# Mutating a minibinder against a dipteran CYTH domain-containing protein

The target is a CYTH domain-containing protein from Diptera.

Target sequence: MSQPDSRNVEVKARLGSDENFNRCVEIAKKICSSEGEIIKQHDVFFNATKGRLKLRFLENTPSQLVQYSRPDTEGAKLSCFKILEVTEPELLKTILDESIGTKGVVKKTRMLFWYNQTRIHLDKVEDLGNFFELEVCLRPEQQVEEGTKIANELVEIFKINQEDLIAEEARRGLIKSRESDAQGLTGFKDPHR

Starting binder sequence: MTKKQLRILMLAFGIDPSKDFAELSSDDVKKVVALLKSFGETEEEIRKLFSGEEYEKYVEAFR

Co-folded model of the target and the binder:
Amino acid sequence: MSQPDSRNVEVKARLGSDENFNRCVEIAKKICSSEGEIIKQHDVFFNATKGRLKLRFLENTPSQLVQYSRPDTEGAKLSCFKILEVTEPELLKTILDESIGTKGVVKKTRMLFWYNQTRIHLDKVEDLGNFFELEVCLRPEQQVEEGTKIANELVEIFKINQEDLIAEEARRGLIKSRESDAQGLTGFKDPHR
Amino acid sequence: MTKKQLRILMLAFGIDPSKDFAELSSDDVKKVVALLKSFGETEEEIRKLFSGEEYEKYVEAFR
């Protein structure tokens, strides 16, 4: 059997103004006792028959080919992913573009913070604006419900309004009452480590 | 918002942006409309974004 996929409970929200973004940065610095790590990401997405396939260009670490999937599980939203480090990312981009085609590009500058088992992302996304993302990295013994509780507590600490949570989360009924998982879409932003 | 921005948003949220908007499945139309609602778009703004009979499914999903 191959290695099981990593599992995250994920929440994403729009932040809108730079004022609100900066408010969240200050909260993150305080609760994490950290200035955060700034990461520039250039993600190129390709056509795929199953899940989502992207090549992430990073400045100071090896680029990554990432495959994502979301298992349909009742009452839970998980992101599962596989990562391959790539030494010649520009050539790989050309090979994949010419062979299976490119869906598009997302560029962002991310501030990364760790709070216990949770990655907190404060992102400025080119052409789209400011976003908040939580990725609660589940331990093998933890159920999704525990990750959801962790995420909801952080949403409260950051004072994220329920209407700013991304609609996918709302549609699946995983919005709070503080138990929501903004899941599927946030797996794209998982850094390698 | 513009269609270009919407395509980037769709890509970031796992919805295939390469298909013609008229060709999206009912489920994907609902997801797109939910994203637009999250960003404060109104029914009127959706009509401006998707004008034409073939796009009425977007207005229906909004309601």

All structures and binding effects described here are predicted by computation, and none has been measured.

## Round 1: L11V+A12G

L11V+A12G is predicted to be deleterious, so the starting design remains the current lead. In the binder's first helix, L11 rests against target F45, G104, V105 and V106, while A12 grazes target K12, R52 and V106. The variant has no reliable bound arrangement. Valine shortens the reach into this largely nonpolar patch and glycine tends to loosen helices, so either could be responsible.

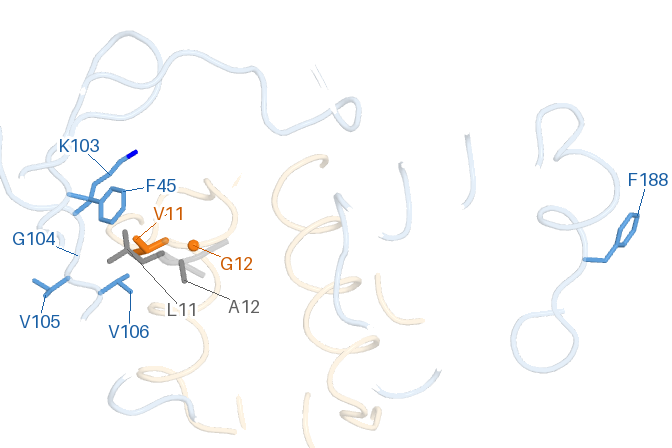
L11V+A12G near target F45, G104, V105 and V106, with old side chains in gray, new ones in orange and target residues in blue. In every panel, a dashed line is a polar contact in that particular model; the description keeps to bonds found in a majority of the models.

## Round 2: A12R+F13I+F39R

With A12R+F13I+F39R, the binder is less likely to bind, by the model. Its F13, in the first helix, and F39, in the second, both lie against target F131 and I166, with F13 also reaching K12 and F39 reaching R14. The variant cannot be placed with confidence. It loses both rings and brings positive charges toward target lysine and arginine side chains, a plausible double cost.

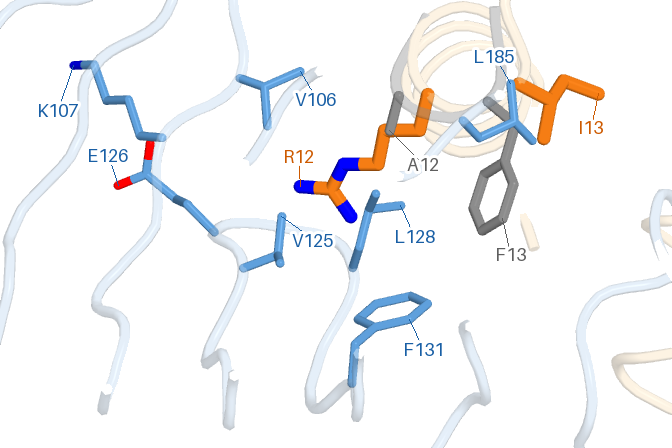
F13I and A12R, superimposed on the earlier design's pose, with target V106, V125, L128 and F131.

## Round 3: L11F+G14Y

L11F+G14Y scores below the current lead. Binder L11 originally sits on the target patch around F45 and V106, and G14, in the loop after the first helix, only brushes target R52. No dependable pose emerges with the two rings in place. Phenylalanine keeps position 11 nonpolar but may be the wrong shape, and tyrosine may restrict a loop that relies on glycine's flexibility.

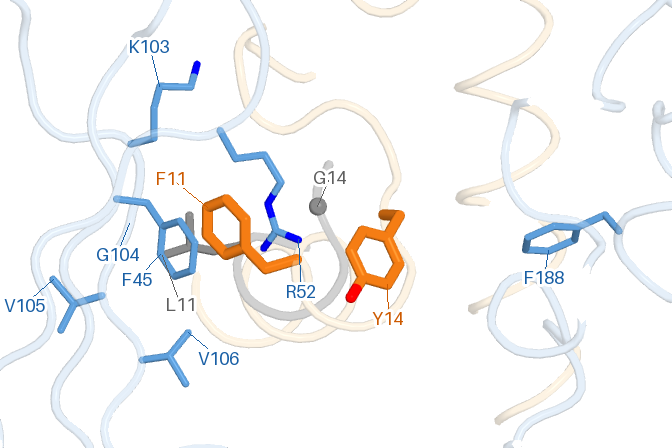
L11F+G14Y with target F45, R52, V105 and V106.

## Round 4: K4R+Q5H+F13M

K4R+Q5H+F13M comes out behind in the prediction. Along the lead's first helix, K4 lies at the edge of target D127, Q5 hydrogen-bonds to that residue's backbone, and F13 meets target K12, F131 and I166. The variant's placement is too uncertain to read new contacts. Histidine may not reproduce glutamine's hydrogen bond, and flexible methionine lacks the flat face of a ring.

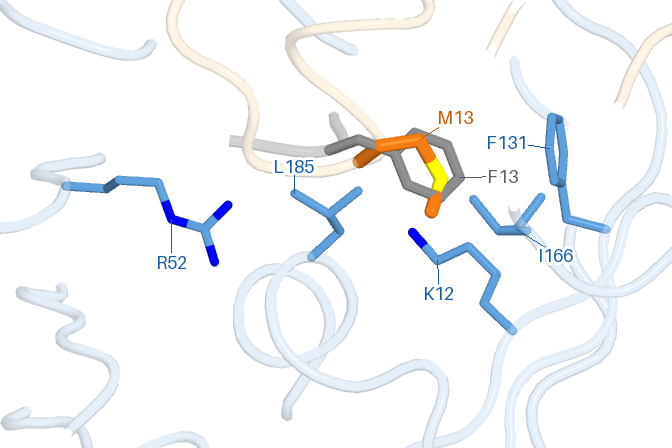
F13M, overlaid on the earlier design's pose, beside target K12, F131 and I166.

## Round 5: F13Y+K31D

F13Y+K31D is predicted to be roughly neutral, and the lead is unchanged. The binder shifts, and position 13 exchanges target K12, F131 and I166 for L174. Binder K31, in the second helix, has no consistent partner, whereas D31 also meets L174. The backbone of binder F39 gains a hydrogen bond to target R14. New contacts may offset lost ones, so this does not show that tyrosine fits the original site.

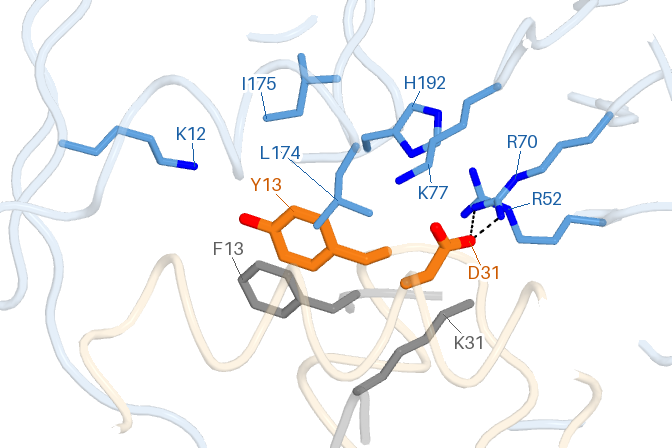
F13Y+K31D with target K12, R52, L174 and I175.

## Round 6: Q5V+L11R

Predicted affinity decreases with Q5V+L11R, and the model finds no convincing pose. Valine cannot make the side-chain hydrogen bond that binder Q5 offers the backbone of target D127. Arginine replaces the leucine resting on target F45, G104, V105 and V106, where burying a charge would probably be costly.

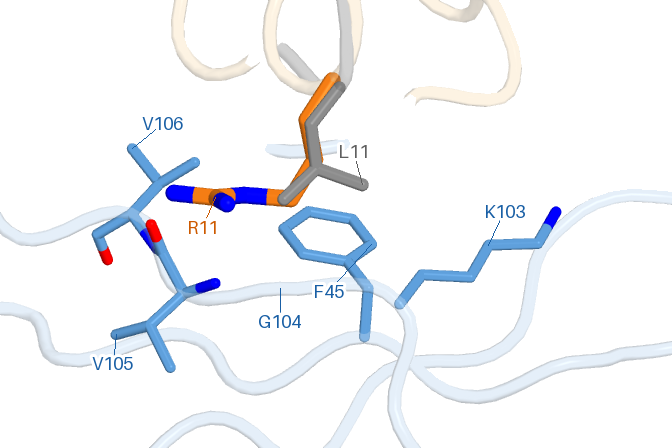
L11R, placed on the earlier design's pose, with target F45, K103, V105 and V106.

## Round 7: L11Q+K31N

The model rates L11Q+K31N as less likely to bind than the current lead, and leaves its position on the target unresolved. Binder K31 has no regular contact to lose, which casts suspicion on the loss of L11 from the target's F45 patch. Glutamine is similar in size, but its amide needs polar partners. Smaller, aromatic, charged and polar replacements for L11 have all fallen behind, though always alongside another mutation.

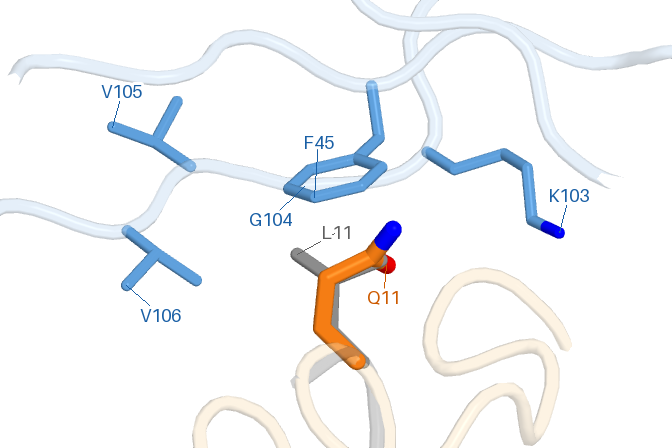
L11Q beside target F45, G104, V105 and V106.

## Round 8: L9V+F13E+K31R

L9V+F13E+K31R is predicted to be deleterious. In the lead, binder L9 leans on target L128, F13 covers target K12, F131 and I166, and K31 has no fixed partner. The variant yields no trustworthy complex. Glutamate could in principle pair with target K12, but it is a poor match for F131 and I166, and valine may fall short of L128.

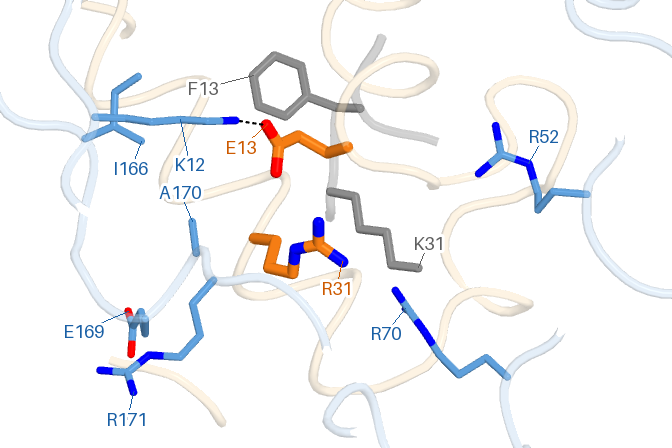
F13E and K31R with target K12, R52, I166 and R171.

## Round 9: A12M+K57R

A12M+K57R comes out ahead in the prediction and becomes the current lead. Where binder A12 only skims the target, M12 packs against V106, V125 and F131, three nonpolar strand residues. The pose shifts, and binder S38 loses its hydrogen bond to the backbone of target A167.

Position 57, in the binder's fourth helix, has no lasting target contact as either lysine or arginine. Methionine's long, adaptable side chain filling unused hydrophobic space is therefore the likelier explanation, although it is not tested alone.

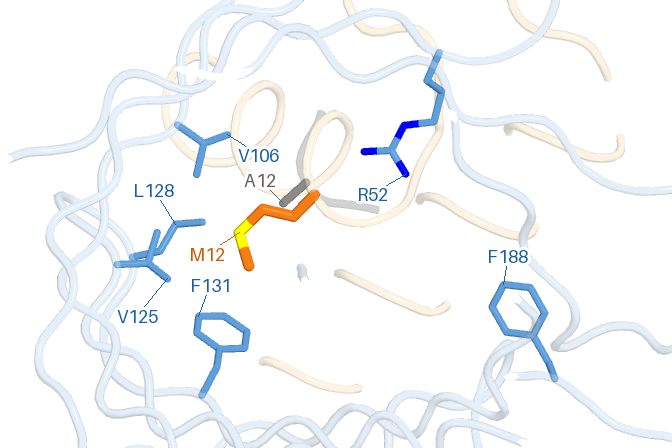
A12M with target V106, V125, L128 and F131.

## Round 10: S18T+S26D+S38V

Predicted affinity increases with S18T+S26D+S38V, and all three mutations are carried forward. In the binder's second helix, S38 touches target I166 and makes a backbone hydrogen bond to R14. V38 instead packs against R14, D164 and I166, plausibly using its methyl groups to cover isoleucine and the carbon portions of the charged side chains.

In the binder's loop, T18 settles against target K103, which serine only grazes, and binder F13 picks up packing on target F131. Position 26 makes no steady contact before or after. The benefit cannot be assigned to one mutation.

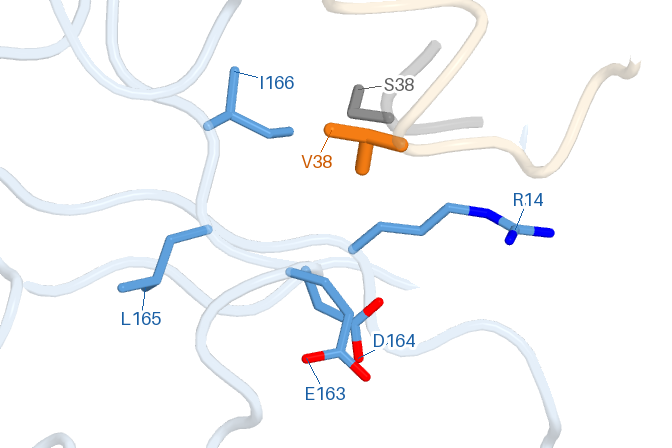
S38V near target R14, D164 and I166.

## Round 11: G14Y+D26S+K30D

G14Y+D26S+K30D scores below the current lead. Binder Y14 packs against target R52 and R70, where glycine merely approaches R52, but binder F13 loses its contact with target F131. Positions 26 and 30, in the second helix, stay clear of the target. The added ring may gain peripheral contact at the expense of more useful packing, though the charge changes could also matter.

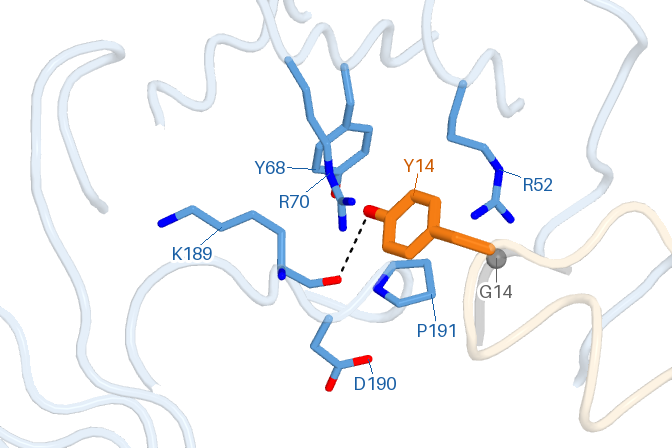
G14Y beside target R52, Y68 and R70.

## Round 12: T18F+V38E+F39Y

T18F+V38E+F39Y falls far behind in the prediction. Binder F18 hardly reaches target K103, on which threonine rests. E38 gives up valine's packing on target R14, D164 and I166, making only a backbone hydrogen bond to R14. Y39 keeps R14 but loses target F131.

Nonpolar contact thus thins at each site. A glutamate near an arginine might look attractive, but no salt bridge appears, and the target's acidic E163 and D164 may repel it.

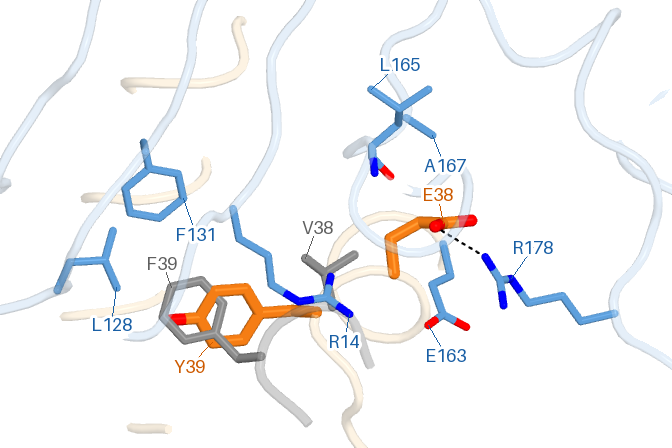
V38E and F39Y with target R14, F131 and E163.

## Round 13: Q5F+K30L

With Q5F+K30L, predicted affinity decreases sharply. Binder F5 still packs on target L128, as Q5 does, but cannot hydrogen-bond to the backbone of D127. Other contacts appear: binder L30 reaches target L174 where lysine has no partner, M12 adds target L128, and D16 forms a salt bridge with target K103. The lost hydrogen bond is a candidate cause, but the contacts do not explain so large a drop.

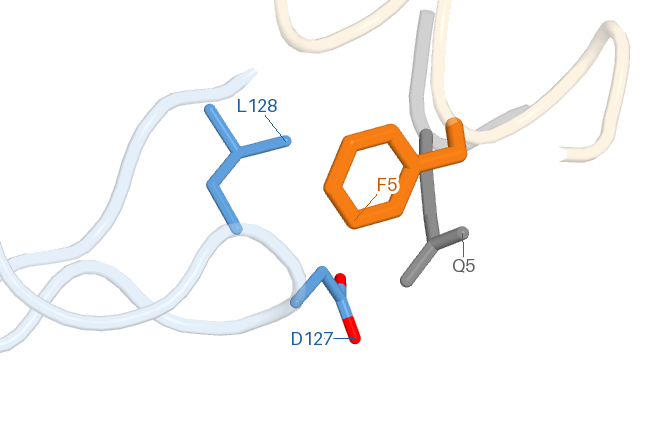
Q5F next to target D127 and L128.

## Round 14: M12Q+P17G

M12Q+P17G is much less likely to bind, by the model, which can no longer seat the binder reliably. Glutamine puts a polar amide where binder M12 meets target V106, V125 and F131. Glycine removes the proline ring that lies against target K103 and frees the binder's loop. The result fits a need for nonpolar bulk at position 12, a rigid loop at position 17, or both.

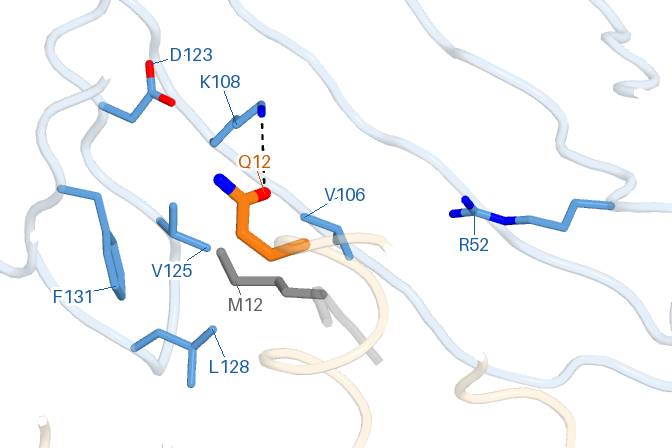
M12Q among target V106, V125, L128 and F131.

## Round 15: L35M+V38Y

L35M+V38Y is predicted to be strongly deleterious. In the binder's second helix, M35 loses leucine's light touch on target I166. Y38 keeps I166 but trades valine's contacts with target R14 and D164 for E163. The binder shifts, and its F13 comes off target F131. Tyrosine may be too bulky here, displacing the helix and disturbing packing elsewhere.

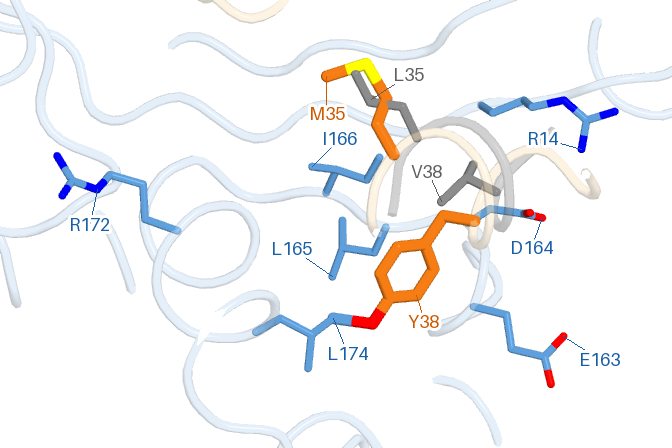
V38Y and L35M with target R14, E163, D164 and I166.

## Round 16: I8P+A34G

The prediction puts I8P+A34G behind the current lead. Binder I8 packs on target D127 and L128, whereas P8 keeps only L128. Nearby, binder Q5 loses both its hydrogen bond to D127 and its contact with L128, although D16 gains a salt bridge with target K103. Proline lacks a backbone NH and probably distorts the first helix. Position 34 has no steady contact in either design, but glycine may loosen the second helix.

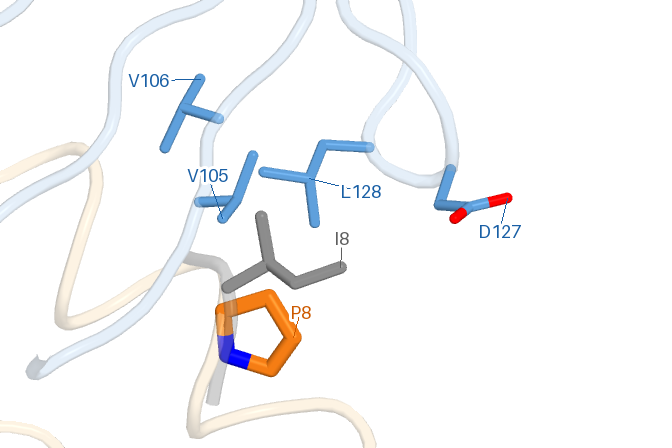
I8P near target V106, D127 and L128.

## Round 17: D16E+K31I+L35Y

D16E+K31I+L35Y scores below the current lead. In the binder's loop, E16 packs against target K103 and forms a salt bridge with it, where D16 barely makes contact. Y35 meets target I166 more fully than leucine does, while I31 loses lysine's slight contact with target E168.

In the shifted pose, binder K4 pairs with target D127, R7 hydrogen-bonds to the K103 backbone, and I8 reaches V106, but L11 loses target V105. With so much gained, the contacts offer no clear reason for the decline.

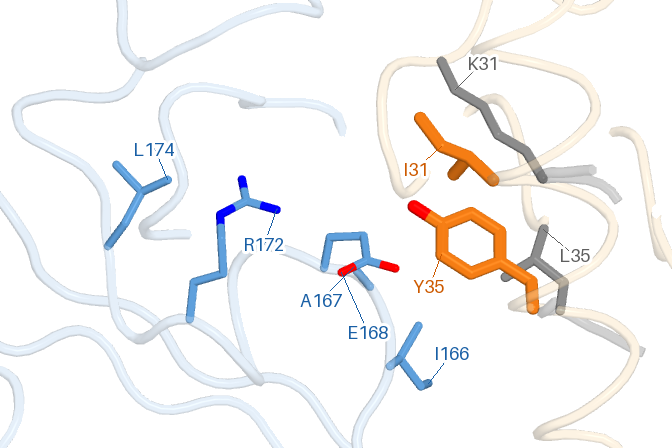
K31I and L35Y with target I166, A167 and E168.

## Round 18: K31F+I46L

K31F+I46L is predicted to be beneficial and takes over as the current lead. Binder K31 only skirts target E168, whereas F31, in an adjusted pose, packs against I166, E168 and R171 in a target loop. A broad ring can cover both isoleucine and the carbon chains of charged residues, which may be why it suits this site. Position 46, in the binder's third helix, has no steady contact either way, but an indirect contribution cannot be excluded.

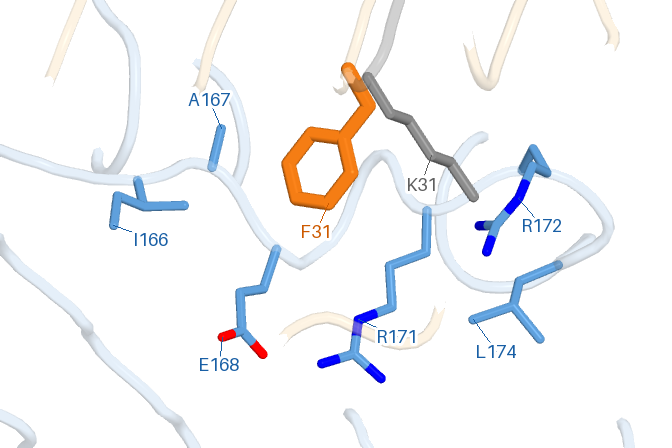
K31F with target I166, E168, R171 and R172.

## The final design

The best design is that of round 18, carrying A12M+S18T+S26D+K31F+S38V+I46L+K57R. It comes out far ahead of the start in the prediction, with a confidently modelled interface.

Final binder sequence: MTKKQLRILMLMFGIDPTKDFAELSDDDVKFVVALLKVFGETEEELRKLFSGEEYERYVEAFR

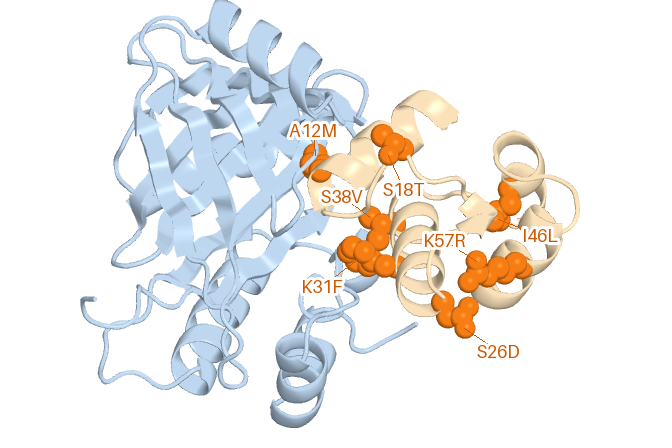
The whole final complex, with the target in pale blue, the binder in pale orange and side chains that differ from the start as orange spheres.

## What this target wants from a binder

The predictions favor a first helix that lays well-fitted nonpolar side chains across the target's strands. Binder L11 covers target F45 and G104 through V106, M12 reaches V106, V125 and F131, and F13 spans K12, F131, I166 and E168. Binder I8 and L9 flank target L128, while Q5 supplies a hydrogen bond to the D127 backbone. In the following loop, P17 rests on target K103.

On the second helix, the model favors packing around target I166, with an aromatic ring at binder position 31, leucine at 35 and a compact valine at 38. Beside these, binder F39 bridges target R14 and F131.

The predictions discourage charged or polar replacements at binder positions 11 and 12, loss of the ring at 13, glutamate or a large ring at 38, and proline or glycine substitutions in the helices. Extra salt bridges and peripheral contacts do not reliably raise predicted affinity. Because every round combines mutations, these preferences are inferred from patterns across designs.